Researcher: The binder covers a patch of methylated-DNA--protein-cysteine methyltransferase, a DNA repair protein, where loops and helices present leucines among glutamates.

The target sequence is MKKVFFYDTAIGRIGIAENGAGITDLFFDEVDMPKGSVLEETELLKETAKQLKEYLEGERKNFELLLCSEGTKFQKKVWEALESIPYGETRTYKQIAEQIGNPKACRAVGMANNKNPISIIIPCHRVIGSNGRLVGYGGGIEMKKKLIDIENQPSKMSQI

The starting 64-residue minibinder is SMLAYISKFLSPEDLRLALKYSPPTTMRIFYRMLKAAKSPEHGAEIAENFKKLVARRMRHKAQQ

Modeller: Its third and fourth helices make most of the contacts. All structures and binding effects here are computed predictions, with nothing measured. Each mutant is built on and compared with the incumbent, the best design so far.

Researcher: What about M to Q at position 33 with N to A at position 49?

Modeller: Binder M33 lies against target G20, A21, L44 and L66, while N49 touches target C68 and hydrogen-bonds to the A21 backbone. The mutant comes out far behind in the prediction. Q33 only grazes target E18, G20 and L44, and A49 meets L66 but loses the hydrogen bond. Poorer hydrophobic packing and the missing bond could both contribute.

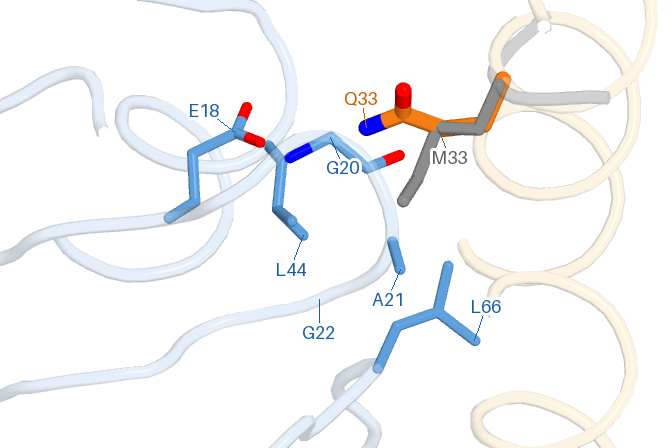
M to Q at position 33 near target G20, A21, L44 and L66, with the old side chain gray, the new one orange and target residues blue. Dashes in these pictures mark polar contacts in a single prediction; the description keeps to bonds found in a majority of the models.

Researcher: And E to I at position 45 with F to M at position 50?

Modeller: Binder E45 rests on target A21, and F50 on L66. The pair is predicted to strengthen binding and becomes the incumbent. I45 brushes target A21 and C68, M50 keeps the L66 contact, and binder F30 joins it there, although H42 loses its hydrogen bond to target G20. Flexible methionine may let the helices settle around the leucine, or shedding a negative charge may suit this acidic surface.

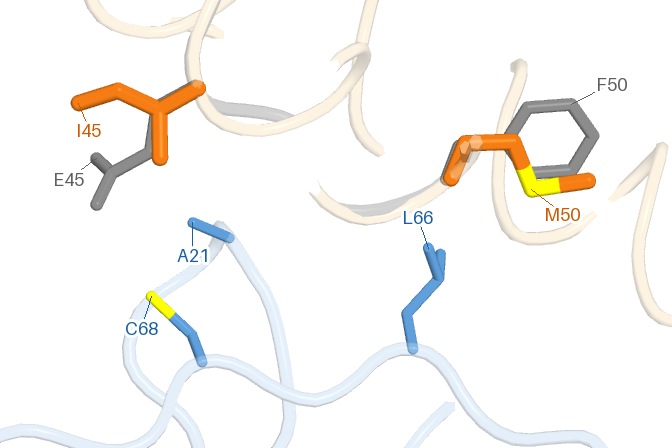
E to I at position 45 and F to M at position 50, with target A21, L66 and C68.

Researcher: How do F to I at position 30 and R to Y at position 57 fare?

Modeller: Binder F30 touches target L66, and R57 forms a salt bridge with E64. This mutant is predicted to bind worse. Both replacements still touch those partners, but the bridge is gone and binder M50 and L53 leave L66. Disturbed packing around that leucine is a plausible cause.

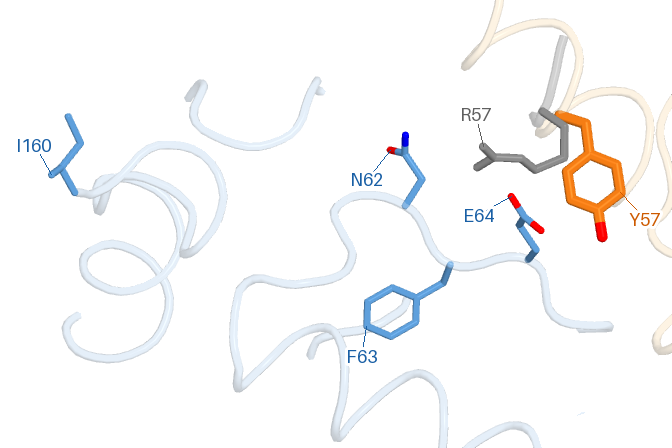
R to Y at position 57, with target N62, F63 and E64.

Researcher: What does I to V at position 45 do?

Modeller: Binder I45 lightly touches target A21 and C68. The mutation is predicted to be harmless, with no gain. Valine grazes only A21, so the extra carbon apparently contributes little.

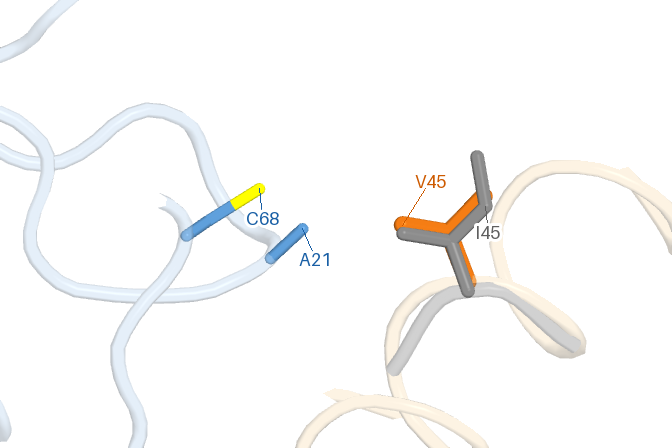
I to V at position 45, with target A21 and C68.

Researcher: Take T to P at position 25 with I to S at position 29.

Modeller: Binder T25 contacts target E47, and I29 lies across E43, L44 and E47. Together the mutations are predicted to be harmful. P25 keeps its contact, but S29 hardly reaches target E43 and L44, and binder M33 leaves L66. Serine probably covers too little of this surface, though proline could also disturb the helix.

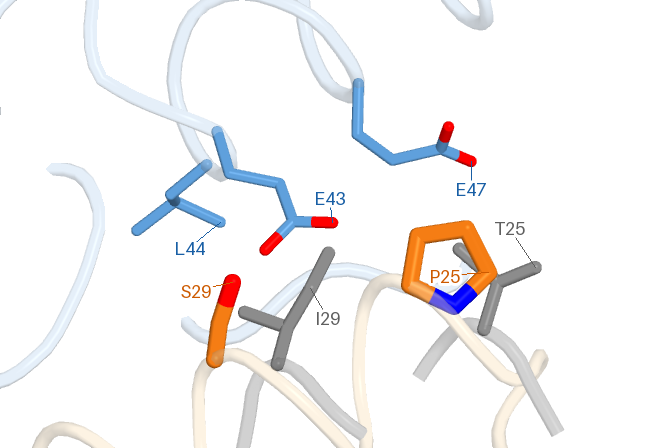
I to S at position 29 and T to P at position 25, with target E43, L44 and E47.

Researcher: What about F to L at position 30 with R to Q at position 59?

Modeller: Binder F30 sits against target L66, and R59 against S84. The prediction puts this mutant level with the incumbent. L30 only skims L66 and Q59 still meets S84, suggesting that neither the ring nor the charge is essential.

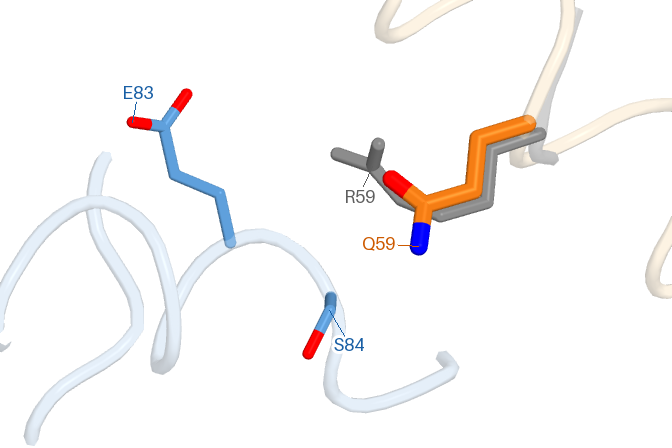
R to Q at position 59, with target E83 and S84.

Researcher: And P to T at position 23?

Modeller: Binder P23, in a loop, leans on target E64. The mutant comes out ahead in the prediction and becomes the incumbent. T23 hydrogen-bonds to E64 through both backbone and side chain, and binder T26 now bonds to it too. Proline lacks a backbone NH, so replacing it probably helps by giving the carboxylate a new donor.

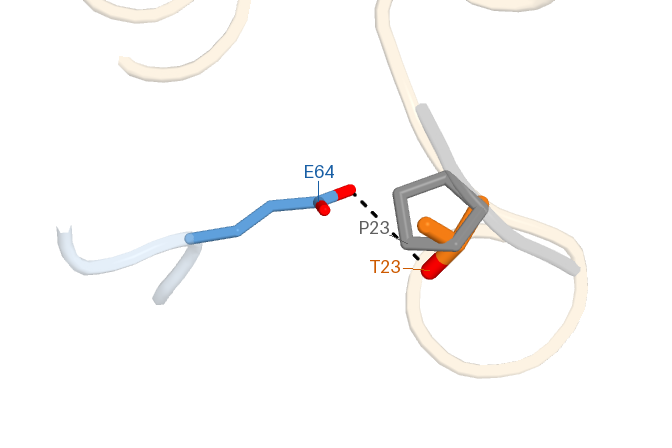
P to T at position 23, with target E64.

Researcher: How does I to L at position 29 compare?

Modeller: Binder I29 spans target E43, L44 and E47. Predicted binding is essentially unchanged. Leucine loses L44 but stays against both glutamates, so a similarly sized aliphatic side chain seems sufficient.

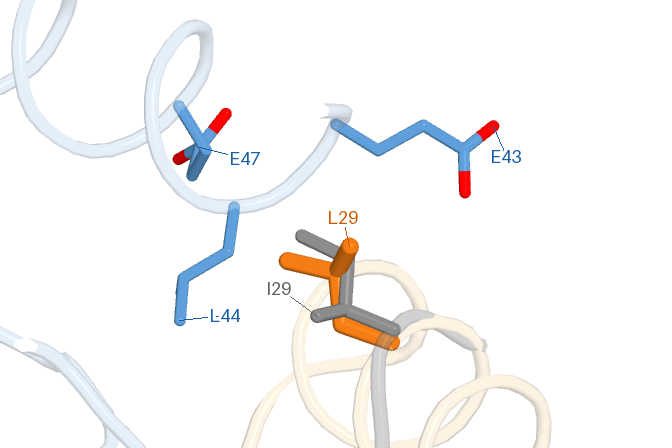
I to L at position 29, with target E43, L44 and E47.

Researcher: Consider F to Y at position 30 with R to E at position 57.

Modeller: Binder F30 contacts target L66, and R57 pairs with E64. The combination is predicted to be harmless. Y30 grazes L66, while E57 sits against E64 despite their matching charges. The contacts don't explain that tolerance, but the salt bridge looks dispensable.

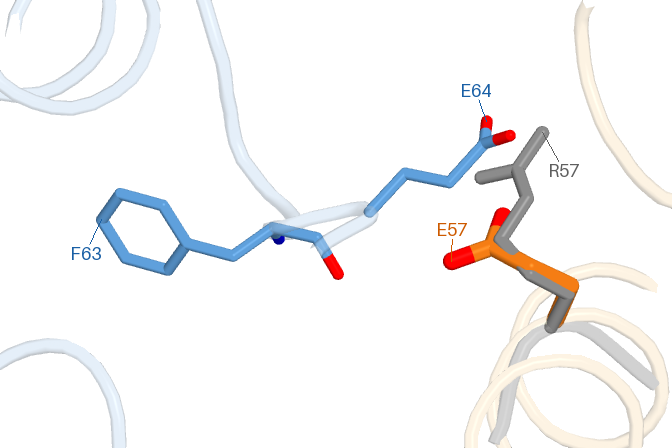
R to E at position 57, with target F63 and E64.

Researcher: What happens with R to S at position 28 and R to A at position 59?

Modeller: Binder R28 makes a salt bridge with target E43, and R59 touches S84. The mutant comes out even in the prediction. Neither replacement keeps a lasting contact with the target. Exposed contacts like these may add little because water competes for them.

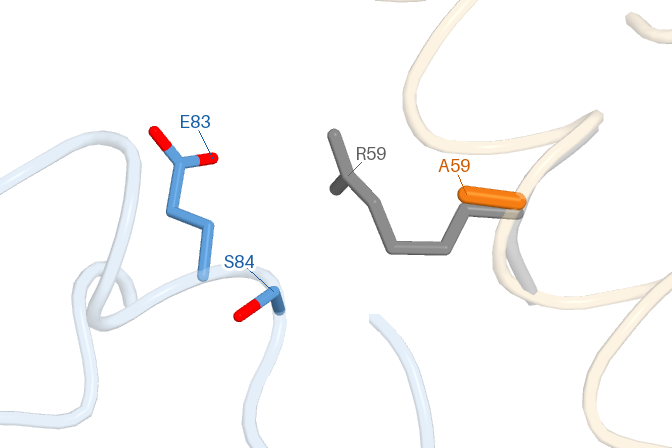
R to A at position 59, with target E83 and S84.

Researcher: And T to R at position 23?

Modeller: Binder T23 bonds to target E64 through backbone and hydroxyl. Arginine is predicted to bind about as well, so threonine stays. R23 keeps the backbone bond and forms a salt bridge with E64, but approaches positively charged target R60. Those charge effects may cancel, or the shared backbone bond may be what counts.

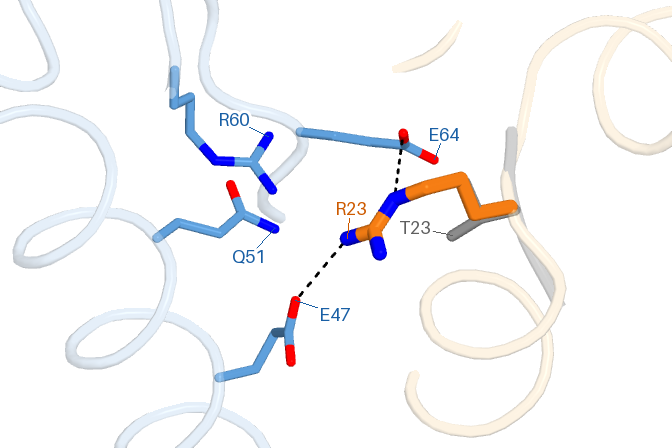
T to R at position 23, with target E47, Q51, R60 and E64.

Researcher: What about Y to A at position 21 with K to R at position 52?

Modeller: Binder Y21 only brushes target E64, and K52 has no persistent partner on the target. The pair is predicted to be neutral. The replacements are just as remote, which probably explains it.

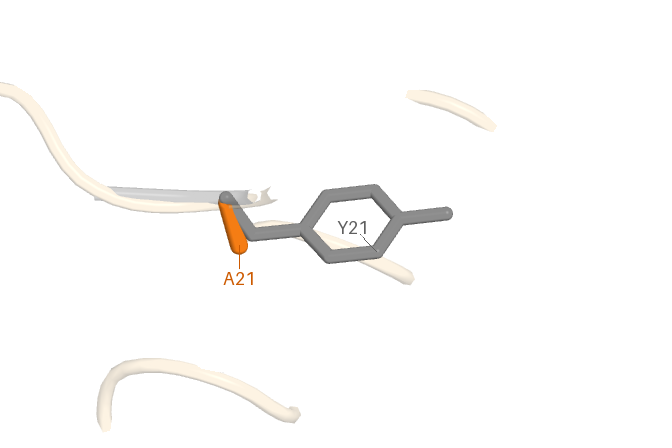
Y to A at position 21, with no target residue near enough to draw.

Researcher: How about R to K at position 56 with R to L at position 57?

Modeller: Binder R56 bridges to target E83, touches L67 and hydrogen-bonds to the L65 backbone, while R57 bridges to E64. The mutant comes out neither ahead nor behind in the prediction. K56 keeps the E83 bridge and bonds to the target F63 backbone instead, and L57 rests on E64. Lysine seems able to do arginine's job at position 56.

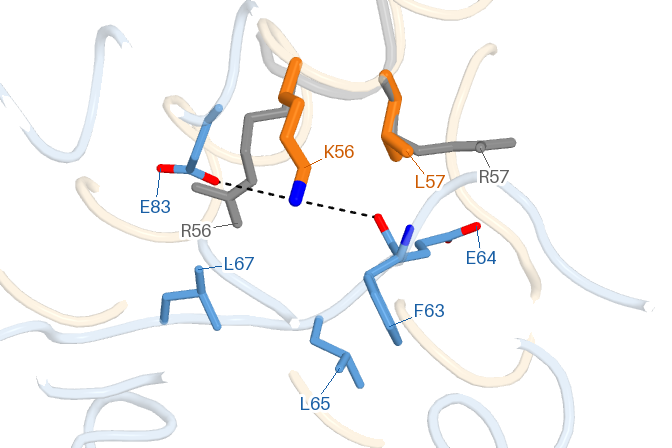
R to K at position 56 and R to L at position 57, with target F63, E64, L65, L67 and E83.

Researcher: Take I to Y at position 29 with R to M at position 59.

Modeller: Binder I29 covers target E43, L44 and E47, and R59 meets S84. These mutations are predicted to weaken binding. Y29 misses L44, binder T25 loses target E47, and M59 still touches S84. Leucine also misses L44 without penalty, and position 59 tolerates other changes, so tyrosine's bulk is the likelier cause.

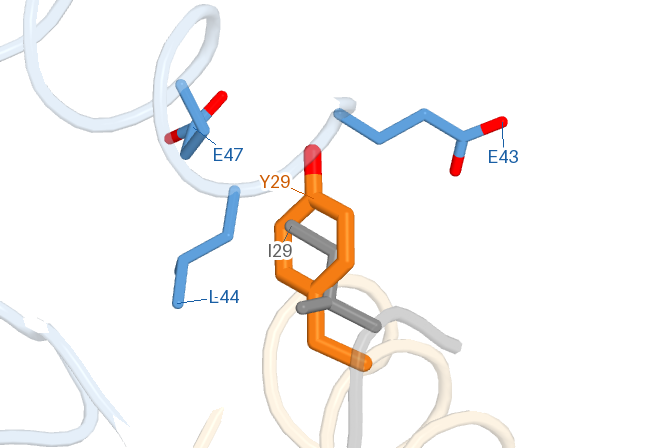
I to Y at position 29, with target E43, L44 and E47.

Researcher: What does I to M at position 45 do?

Modeller: Binder I45 makes glancing contact with target A21. The prediction shows no appreciable change. Methionine sits more firmly against A21, but contact at this edge seems to be worth little.

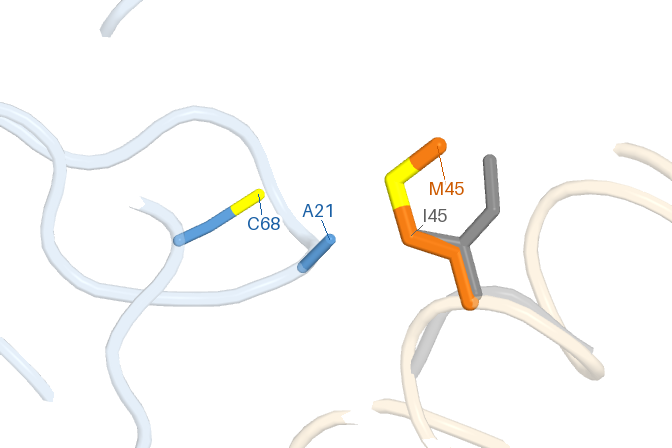
I to M at position 45, with target A21 and C68.

Researcher: And R to L at position 59?

Modeller: Binder R59 lies beside target S84. Leucine is predicted to be harmless and keeps that contact, which suggests that charge is unimportant here.

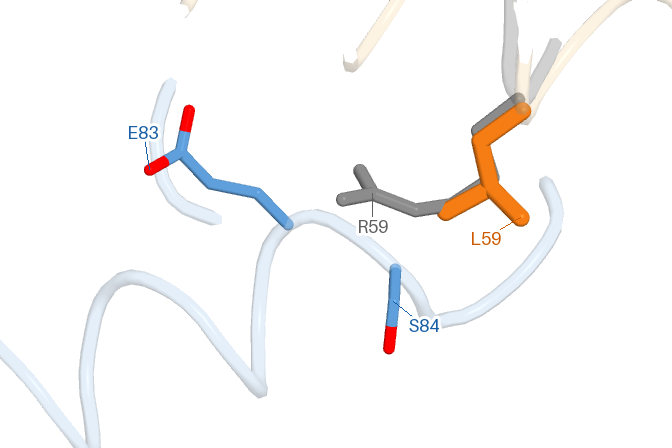
R to L at position 59, with target E83 and S84.

Researcher: What about S to L at position 22?

Modeller: Binder S22 skims target E64. This mutant ties with the incumbent in the prediction. Leucine contacts E64 more fully, while binder T25 loses target E47, so any gain may be offset.

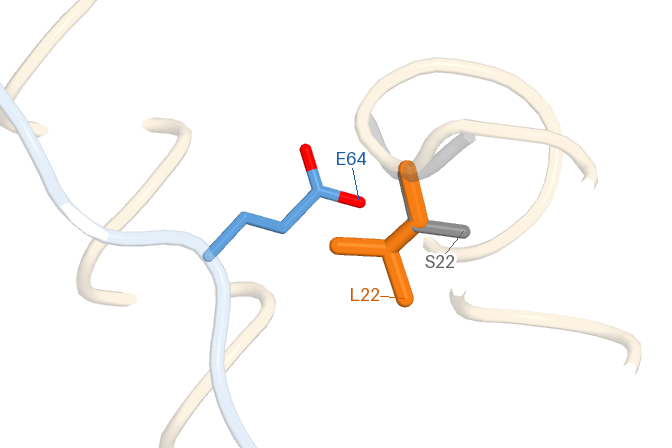
S to L at position 22, with target E64.

Researcher: Which design is best overall?

Modeller: The one carrying P to T at position 23, E to I at position 45 and F to M at position 50. It is predicted to bind better than the starting design, with a confidently modelled interface.

Its sequence is SMLAYISKFLSPEDLRLALKYSTPTTMRIFYRMLKAAKSPEHGAIIAENMKKLVARRMRHKAQQ

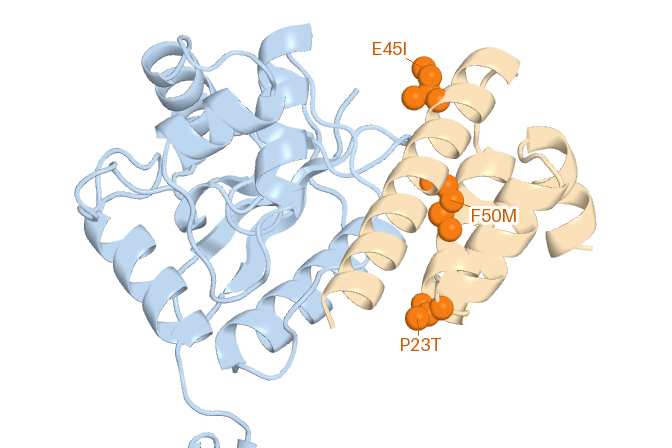
The final complex, with the target pale blue, the binder pale orange and side chains that differ from the start as orange spheres.

Researcher: So what does this target want from a binder?

Modeller: The predictions favor hydrophobic cover for target L44 and L66, supplied by a medium aliphatic residue at binder position 29 together with F30, M33, M50 and L53. Around that core, they favor hydrogen-bond donors for target E64, especially a backbone NH at binder position 23, supported by T26. The best design also keeps binder N49 bonded to the target backbone and a positive residue at position 56 facing target E83, though neither is tested alone. Binder positions 45 and 59 accept varied side chains, and the salt bridges from positions 28 and 57 appear optional.

The predictions argue against proline at binder position 23. They also caution against serine or tyrosine at position 29, glutamine at 33 with alanine at 49, and isoleucine at 30 with tyrosine at 57, though each of those warnings comes from a double mutant.